Client: The target is CheW, a bacterial chemotaxis protein that links receptors to the kinase CheA. The sequence may be one domain of it.
Target, CheW: MEEIRAREGKYLTFSMNGEEYGIGILKVKEIIGMMPITPVPKTPEFVKGVINLRGRVIPVIDLRLRFRMPTTDYTERTCIIVVEVGTSTGKIQMGIIVDSVSEVANIKSGEIEDPPSFGTSVDTDYILGMAKVDGGVKILLDIDRVLTEGERELLQQAV
The binder is a minibinder of 63 residues, and its first and second helices face the target.
Starting binder: DSEFEEELEELYDQFEKEFDEIRERFKNKSPKNYKEMFKELSEAFKEFHKNVEELEEEEEEEQ

Here is the predicted structure of the unmutated complex.
Amino acid sequence: MEEIRAREGKYLTFSMNGEEYGIGILKVKEIIGMMPITPVPKTPEFVKGVINLRGRVIPVIDLRLRFRMPTTDYTERTCIIVVEVGTSTGKIQMGIIVDSVSEVANIKSGEIEDPPSFGTSVDTDYILGMAKVDGGVKILLDIDRVLTEGERELLQQAV
Amino acid sequence: DSEFEEELEELYDQFEKEFDEIRERFKNKSPKNYKEMFKELSEAFKEFHKNVEELEEEEEEEQ
Repeated sequence: MEEIRAREGKYLTFSMNGEEYGIGILKVKEIIGMMPITPVPKTPEFVKGVINLRGRVIPVIDLRLRFRMPTTDYTERTCIIVVEVGTSTGKIQMGIIVDSVSEVANIKSGEIEDPPSFGTSVDTDYILGMAKVDGGVKILLDIDRVLTEGERELLQQAV
Repeated sequence: DSEFEEELEELYDQFEKEFDEIRERFKNKSPKNYKEMFKELSEAFKEFHKNVEELEEEEEEEQ
């Protein structure tokens, strides 16, 4: 198998804290507006809780908190991107709170650079690469690796 | 298989076009209408995944 990190393709891009990110469109199941989130006790702060999406209970996380980024109040542009990520026992769905969705971008391999080295003490295994397009940079995420395996399993048990 | 890859790329392009058309229809509207935009985008994702699954099933059957 070629490395699963073959990185060119179509990405849903979105904004968090003024920076652009992307996740592969095959990982995205739907996009919904903010709705009431039921907190779950004794979970990390970035786990906002669960939502009931047409009868499905889906955990919701805030990547800004996961990455220790500044947060701002939600707006009408704030939304939840529902993604499917792998676990040791299968797949789970989870919601990711983002500031806004942007577009579908077709990213070619020649536009992608390896993640910058900010020092080897920072775990950037969840970054597929940095896409240089349209005079800017988009941070391409491996959504399966944004959470640790233990964190994904915790979410699976909470639902 | 280049035929499977070409068909898959057509599905990606069709989805990108639909995504852009939906966003364009809402670009001049108040953000309070964005919940309807999100609903339309979600329907586009559902159709996209359905079409990809059907294409993958056809490829599997041709083996």
What does the site look like?

Consultant: It is a greasy patch with charges around it. The target's I25, L26, V28, I31, I32 and V104 offer hydrophobic surface, K10, K29 and R77 are positive, and E30, E76 and E103 are negative. Helix 1 of the binder lies along K10, I25 and the S102–V104 strand. Helix 2 runs from E76 and R77 past I31 to L26. The structures are computed too, and every change in binding described here is a model's prediction, not an observation.

Client: The first round changes F19 in helix 1, which sits on the target's L12, E103 and V104. What does F19H do?

Consultant: It is predicted to be neutral, so the working design stays as it was. H19 still packs on E103 and V104 but leaves L12. Elsewhere, the binder's R23 reaches E103 and F45 reaches L12, which may offset the loss of a greasy ring.

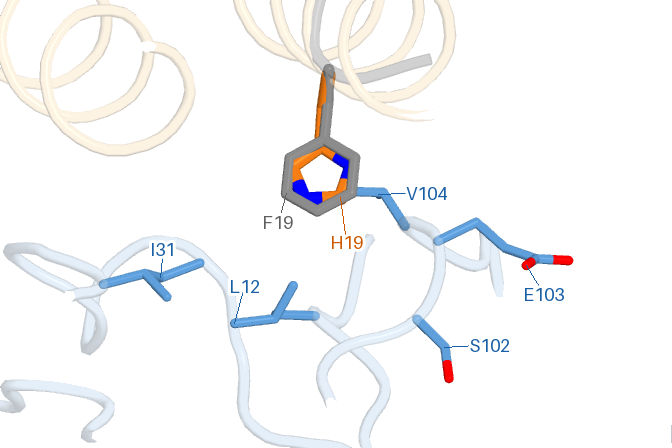
F19H, with the old side chain in gray, the new one in orange and target residues L12, I31, S102, E103 and V104 in blue. The close-ups each come from a single predicted structure, whose polar contacts are dashed; the description keeps to bonds found in a majority of the models.

Client: Next is F15 in helix 1, packed on the target's I25 and V104. What about F15W?

Consultant: The predicted effect is strongly negative, and the mutation is dropped. The model cannot place this binder reliably, so there are no new contacts to compare. Tryptophan is bulkier than phenylalanine, and it may simply be too large here.

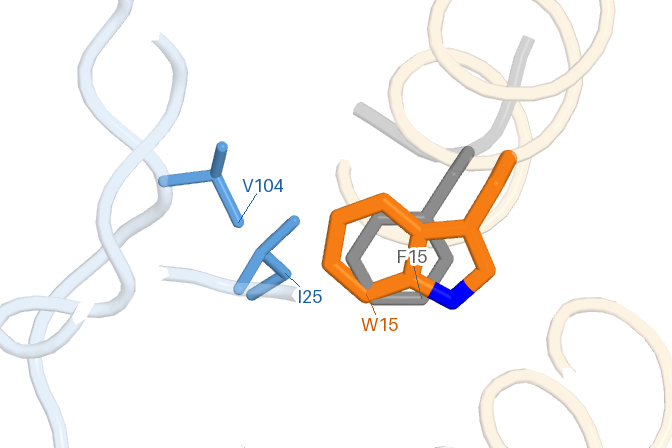
F15W beside target residues I25 and V104.

Client: The next round joins two mutations, F19A + F48N. F48 is in helix 2, against the target's I25 and L26.

Consultant: Together they are expected to hurt badly, and neither is kept. Again there is no trustworthy placement to read. Both mutations remove a large aromatic side chain from a greasy surface, a likely cost, but the round cannot divide the blame.

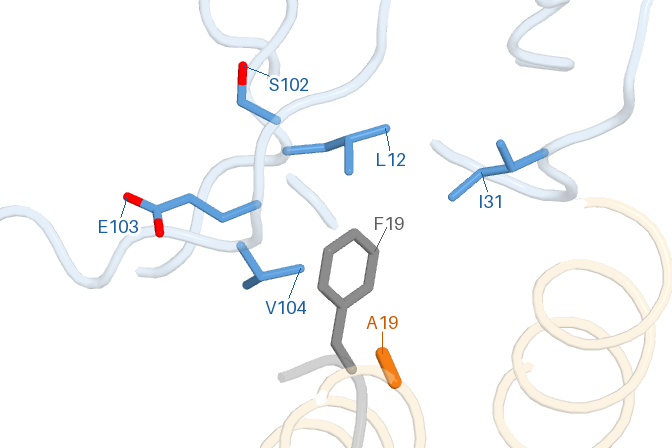
F19A, shown with target residues L12, I31, S102, E103 and V104.

Client: Y34, near the start of helix 2, packs on the target's R77. What does Y34P do?

Consultant: It is expected to hurt, so Y34 stays. P34 touches E76 instead of R77, and the neighboring K32 loses its backbone hydrogen bond to E76. Proline fits poorly inside most helices, so a local disturbance is a plausible reason.

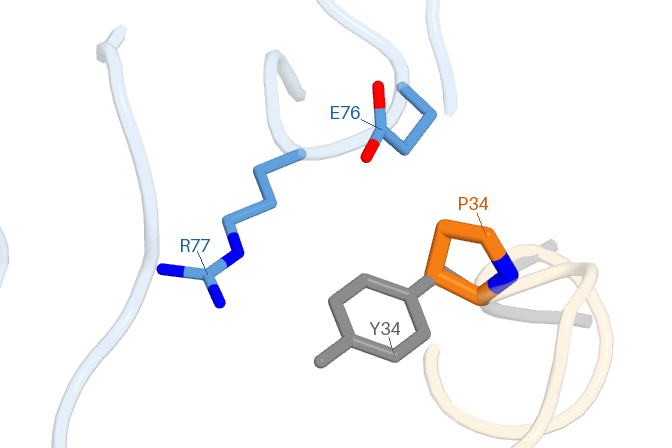
Y34P near target residues E76 and R77.

Client: Now F45Q + H49A, both in helix 2. F45 packs on the target's V28 and I31. H49 packs on L26 and K29, and its side chain hydrogen-bonds to the backbone of V28.

Consultant: The predicted effect is strongly negative, and the working design is unchanged. Q45 packs on V28 and K29 and bonds to V28's backbone, but it loses I31. A49 has no steady contact at all. F38 and L41 also come off I31, while E9 gains a salt bridge with K10. Less greasy contact around I31 is a likely cost, though the two mutations cannot be separated.

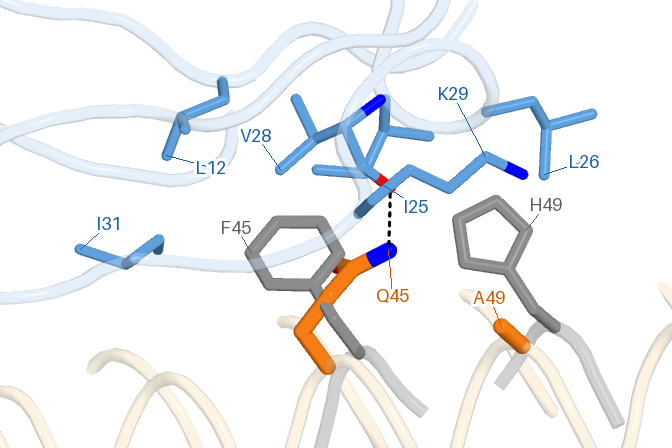
F45Q + H49A among target residues L12, I25, L26, V28, K29 and I31.

Client: D20 in helix 1 has no steady contact with the target. What does D20N do?

Consultant: The predicted effect is positive, and N20 enters the working design. Its side chain now hydrogen-bonds to the backbone of the target's V104. Nearby, F19 also reaches I31, and R23 bonds to the backbone of V101. The new bond at position 20 is the likeliest source of the gain.

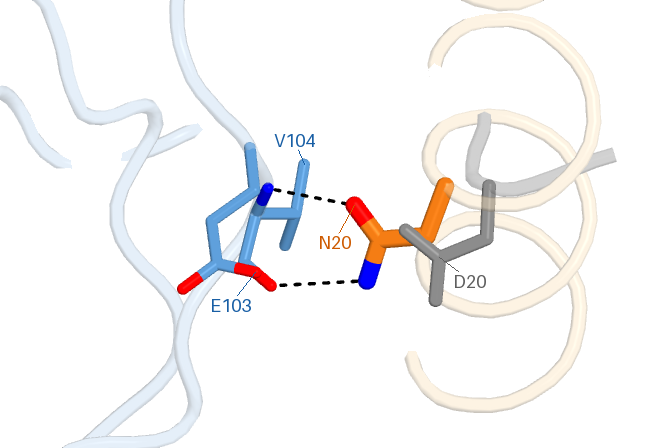
D20N next to target residues E103 and V104.

Client: On that design, the next round is F15L + K32E. F15 now packs on I25. K32, early in helix 2, packs on E76 and bonds to it through its backbone.

Consultant: The pair is expected to hurt and is not carried forward. L15 keeps I25, but E32 loses its contacts with E76, and F38 comes off I31. Putting a negative charge near the negative E76 is a plausible problem, though F15L may contribute too.

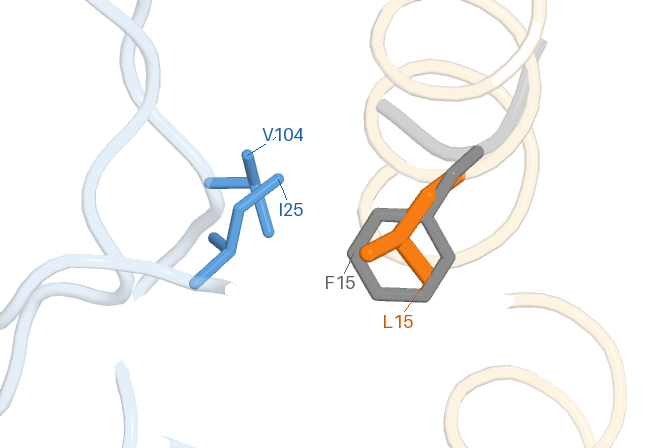
F15L beside target residues I25 and V104.

Client: Then E16D + R23A, both in helix 1. E16 packs on the target's K10 and V104 and forms a salt bridge with K10. The side chain of R23 bonds to the backbone of V101 and S102.

Consultant: A large loss is predicted, so E16 and R23 remain. D16 keeps the packing and the salt bridge, whereas A23 has no hydrogen bonds and only a faint touch on S102. That points to the lost arginine as the main cost, without proving it.

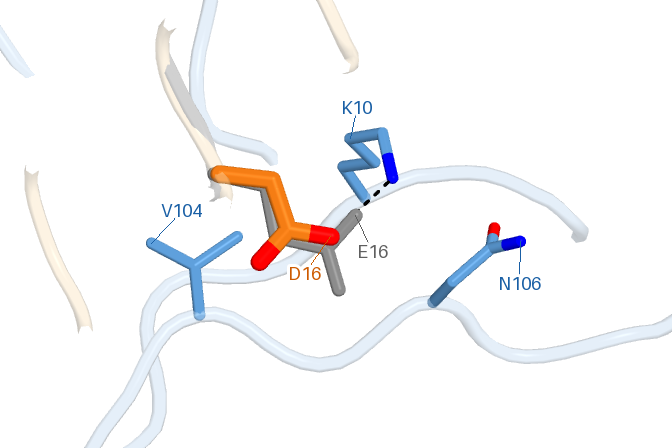
E16D near target residues K10, V104 and N106.

Client: What about K32Y + S42D in helix 2? S42 packs on the target's E30, and its side chain bonds to the backbone of I31.

Consultant: This is predicted to be worse, and the working design stands. Y32 finds no steady contact. D42 keeps the bond to I31 but brings a negative charge close to E30, where repulsion is likely. Either mutation could be responsible.

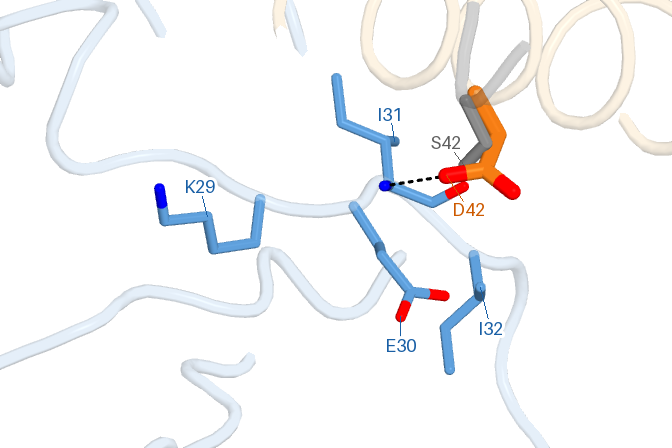
S42D with target residues K29, E30, I31 and I32.

Client: F38 in helix 2 packs on the target's I31, I32, G33 and C79. What does F38R do?

Consultant: No real change is predicted, so F38 stays for now. R38 still packs on I31, I32 and G33, giving up only C79. Arginine's long carbon chain can lie on greasy surface, which may be why the swap is tolerated.

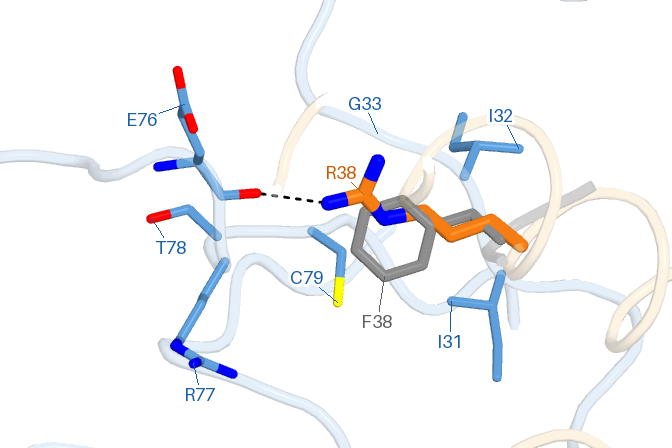
F38R near target residues I31, I32, G33, E76, R77, T78 and C79.

Client: Back to position 20 in helix 1, where N20 holds the backbone of V104. Does N20Q do the same job?

Consultant: The predicted effect is negative, and N20 is kept. Q20 carries the same amide on a longer side chain but makes no steady contact, and F19 loses I31. The extra length probably puts the amide out of place.

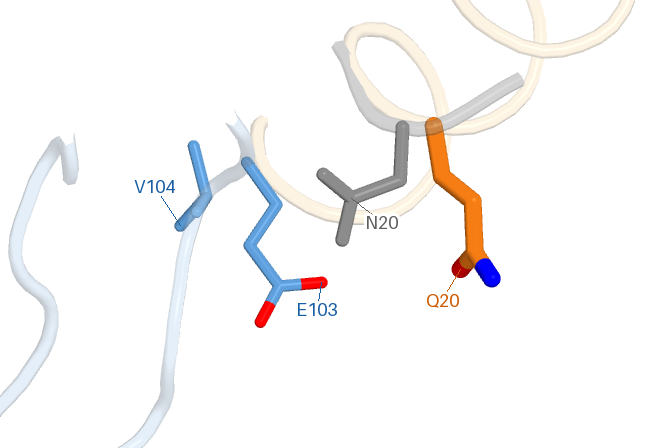
N20Q beside target residues E103 and V104.

Client: L41, in the middle of helix 2, packs on the target's I31. What about L41P?

Consultant: It is expected to hurt severely, and L41 stays. P41 hardly meets I31, and K32 loses its backbone bond to E76. F45 shifts as well, gaining L12 and I25 but leaving K29. Proline in mid-helix probably disrupts the helix itself.

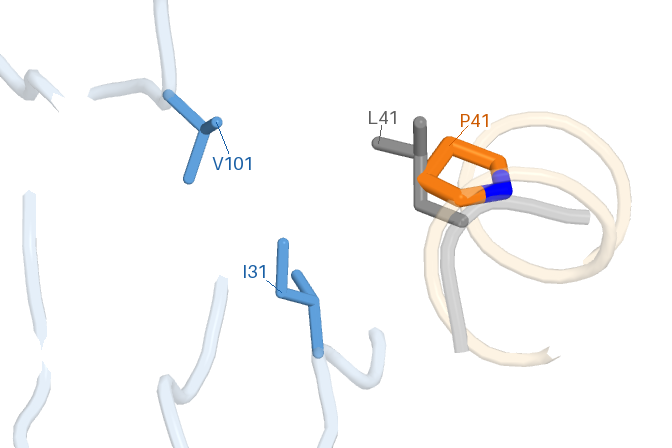
L41P with target residues I31 and V101.

Client: Next is P31Y + K32R, at the start of helix 2. P31 packs on E76 and R77, and K32 holds E76 as before.

Consultant: The predicted effect is negative, so neither mutation is adopted. Both new residues lack steady contact, even though R32 keeps the positive charge. Charge alone evidently doesn't secure contact with E76 here. The round can't say which change costs more.

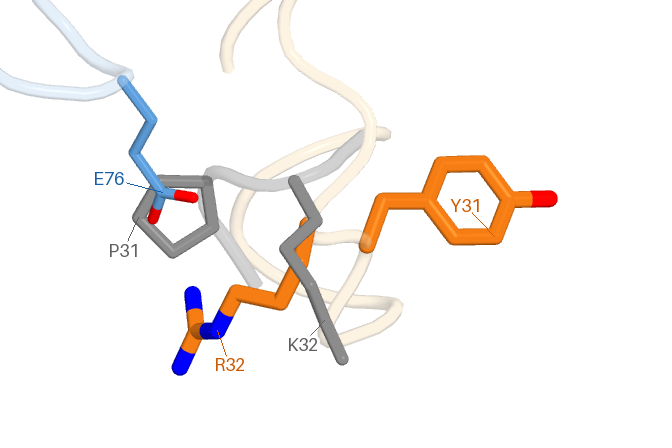
P31Y + K32R near target residue E76, with the old binder laid onto the new pose.

Client: Now F38R + L41W, made together in helix 2.

Consultant: This pair is expected to help, and both mutations join the working design. R38 rests on I31, I32 and G33, while W41 covers I31 and extends to V101. F19 also gains V101. Since F38R alone is predicted to be neutral on this same background, the larger aromatic at 41 is the likelier source of the gain, but L41W is not tested alone.

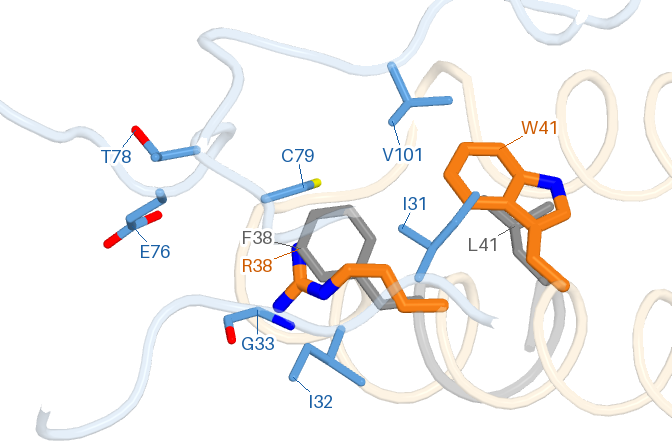
F38R + L41W among target residues I31, I32, G33, E76, T78, C79 and V101.

Client: F19 now packs on L12, I31, V101, E103 and V104. What happens with F19H + F48L?

Consultant: A large loss is predicted, and both phenylalanines stay. H19 bonds to the backbone of V104 but gives up L12, I31 and V101. L48 only grazes I25 and leaves L26, and N20 loses its bond to V104. F19H is neutral in the starting design, but F19 has more greasy contact to lose here. The share owed to F48L is unknown.

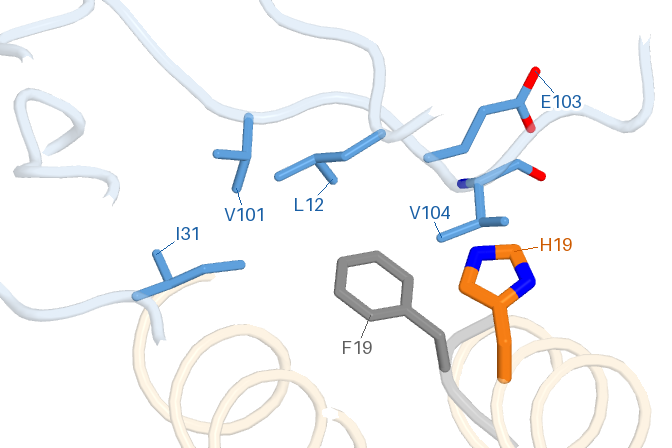
F19H with target residues L12, I31, V101, E103 and V104.

Client: And N20V, which puts a greasy side chain at position 20?

Consultant: The predicted effect is strongly negative, so N20 remains. V20 has no steady contact, F19 leaves V101 and R23 leaves E103. R38 gains a bond to the backbone of E76, evidently not enough to compensate. Valine's side chain cannot hydrogen-bond to V104, the likely root of the loss.

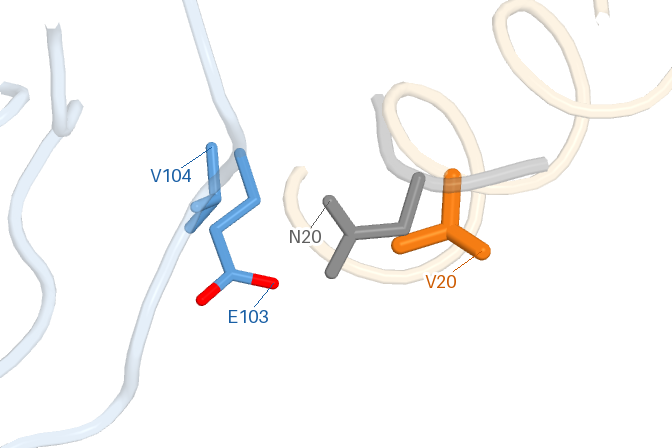
N20V next to target residues E103 and V104.

Client: The next mutations are R38L + H49D, both in helix 2.

Consultant: They are expected to hurt badly, and the working design is unchanged. L38 keeps only I32. D49 forms a salt bridge with K29 but loses L26 and the bond to V28's backbone. That new charge pair doesn't appear to make up for the lost contacts, though the mutations cannot be judged separately.

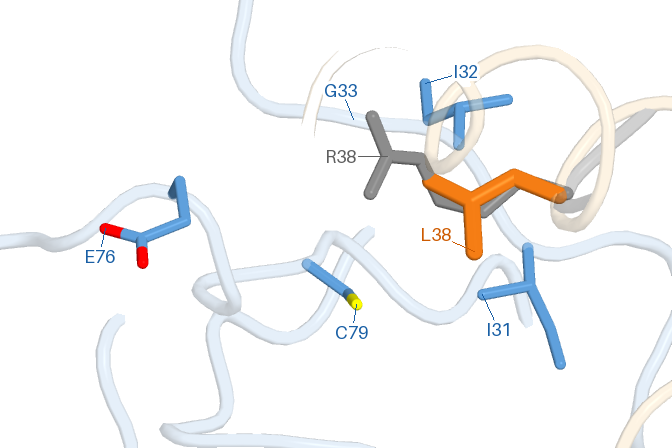
R38L near target residues I31, I32, G33, E76 and C79.

Client: Which design comes out best?

Consultant: The starting binder with D20N + F38R + L41W. It is predicted to be a large improvement on the start, and the model is confident in its interface.
Final binder: DSEFEEELEELYDQFEKEFNEIRERFKNKSPKNYKEMRKEWSEAFKEFHKNVEELEEEEEEEQ

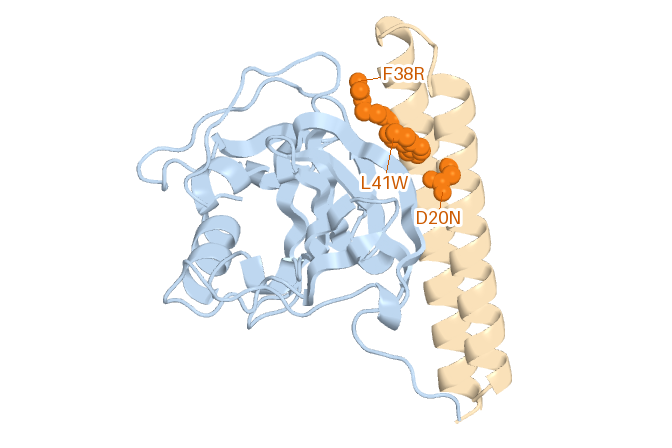
The final complex, with the target in pale blue, the binder in pale orange and the side chains that differ from the start as orange spheres.

Client: So what does this target want from a binder?

Consultant: In helix 1, the predictions favor phenylalanine at 15 and 19, against I25 and the L12–V104 surface. Tryptophan at 15 is disfavored, and histidine at 19 is tolerated only in the starting design. Position 20 wants asparagine: aspartate, glutamine and valine all rank lower. Keep E16 for K10 and R23 for the backbone of S102, though R23A is tested only alongside E16D.

In helix 2, large greasy side chains suit 41, 45 and 48, facing I31, V28 and L26. The support for tryptophan at 41 comes from a paired round, as does the evidence on 45 and 48. Position 38 accepts phenylalanine or arginine, and H49 seems worth keeping for V28. S42 suits E30 and I31, and a negative charge there looks risky. Avoid proline at 34 and 41. Near E76, no change at 31 or 32 is predicted to help, but each is tested only in a pair, so that lesson stays tentative.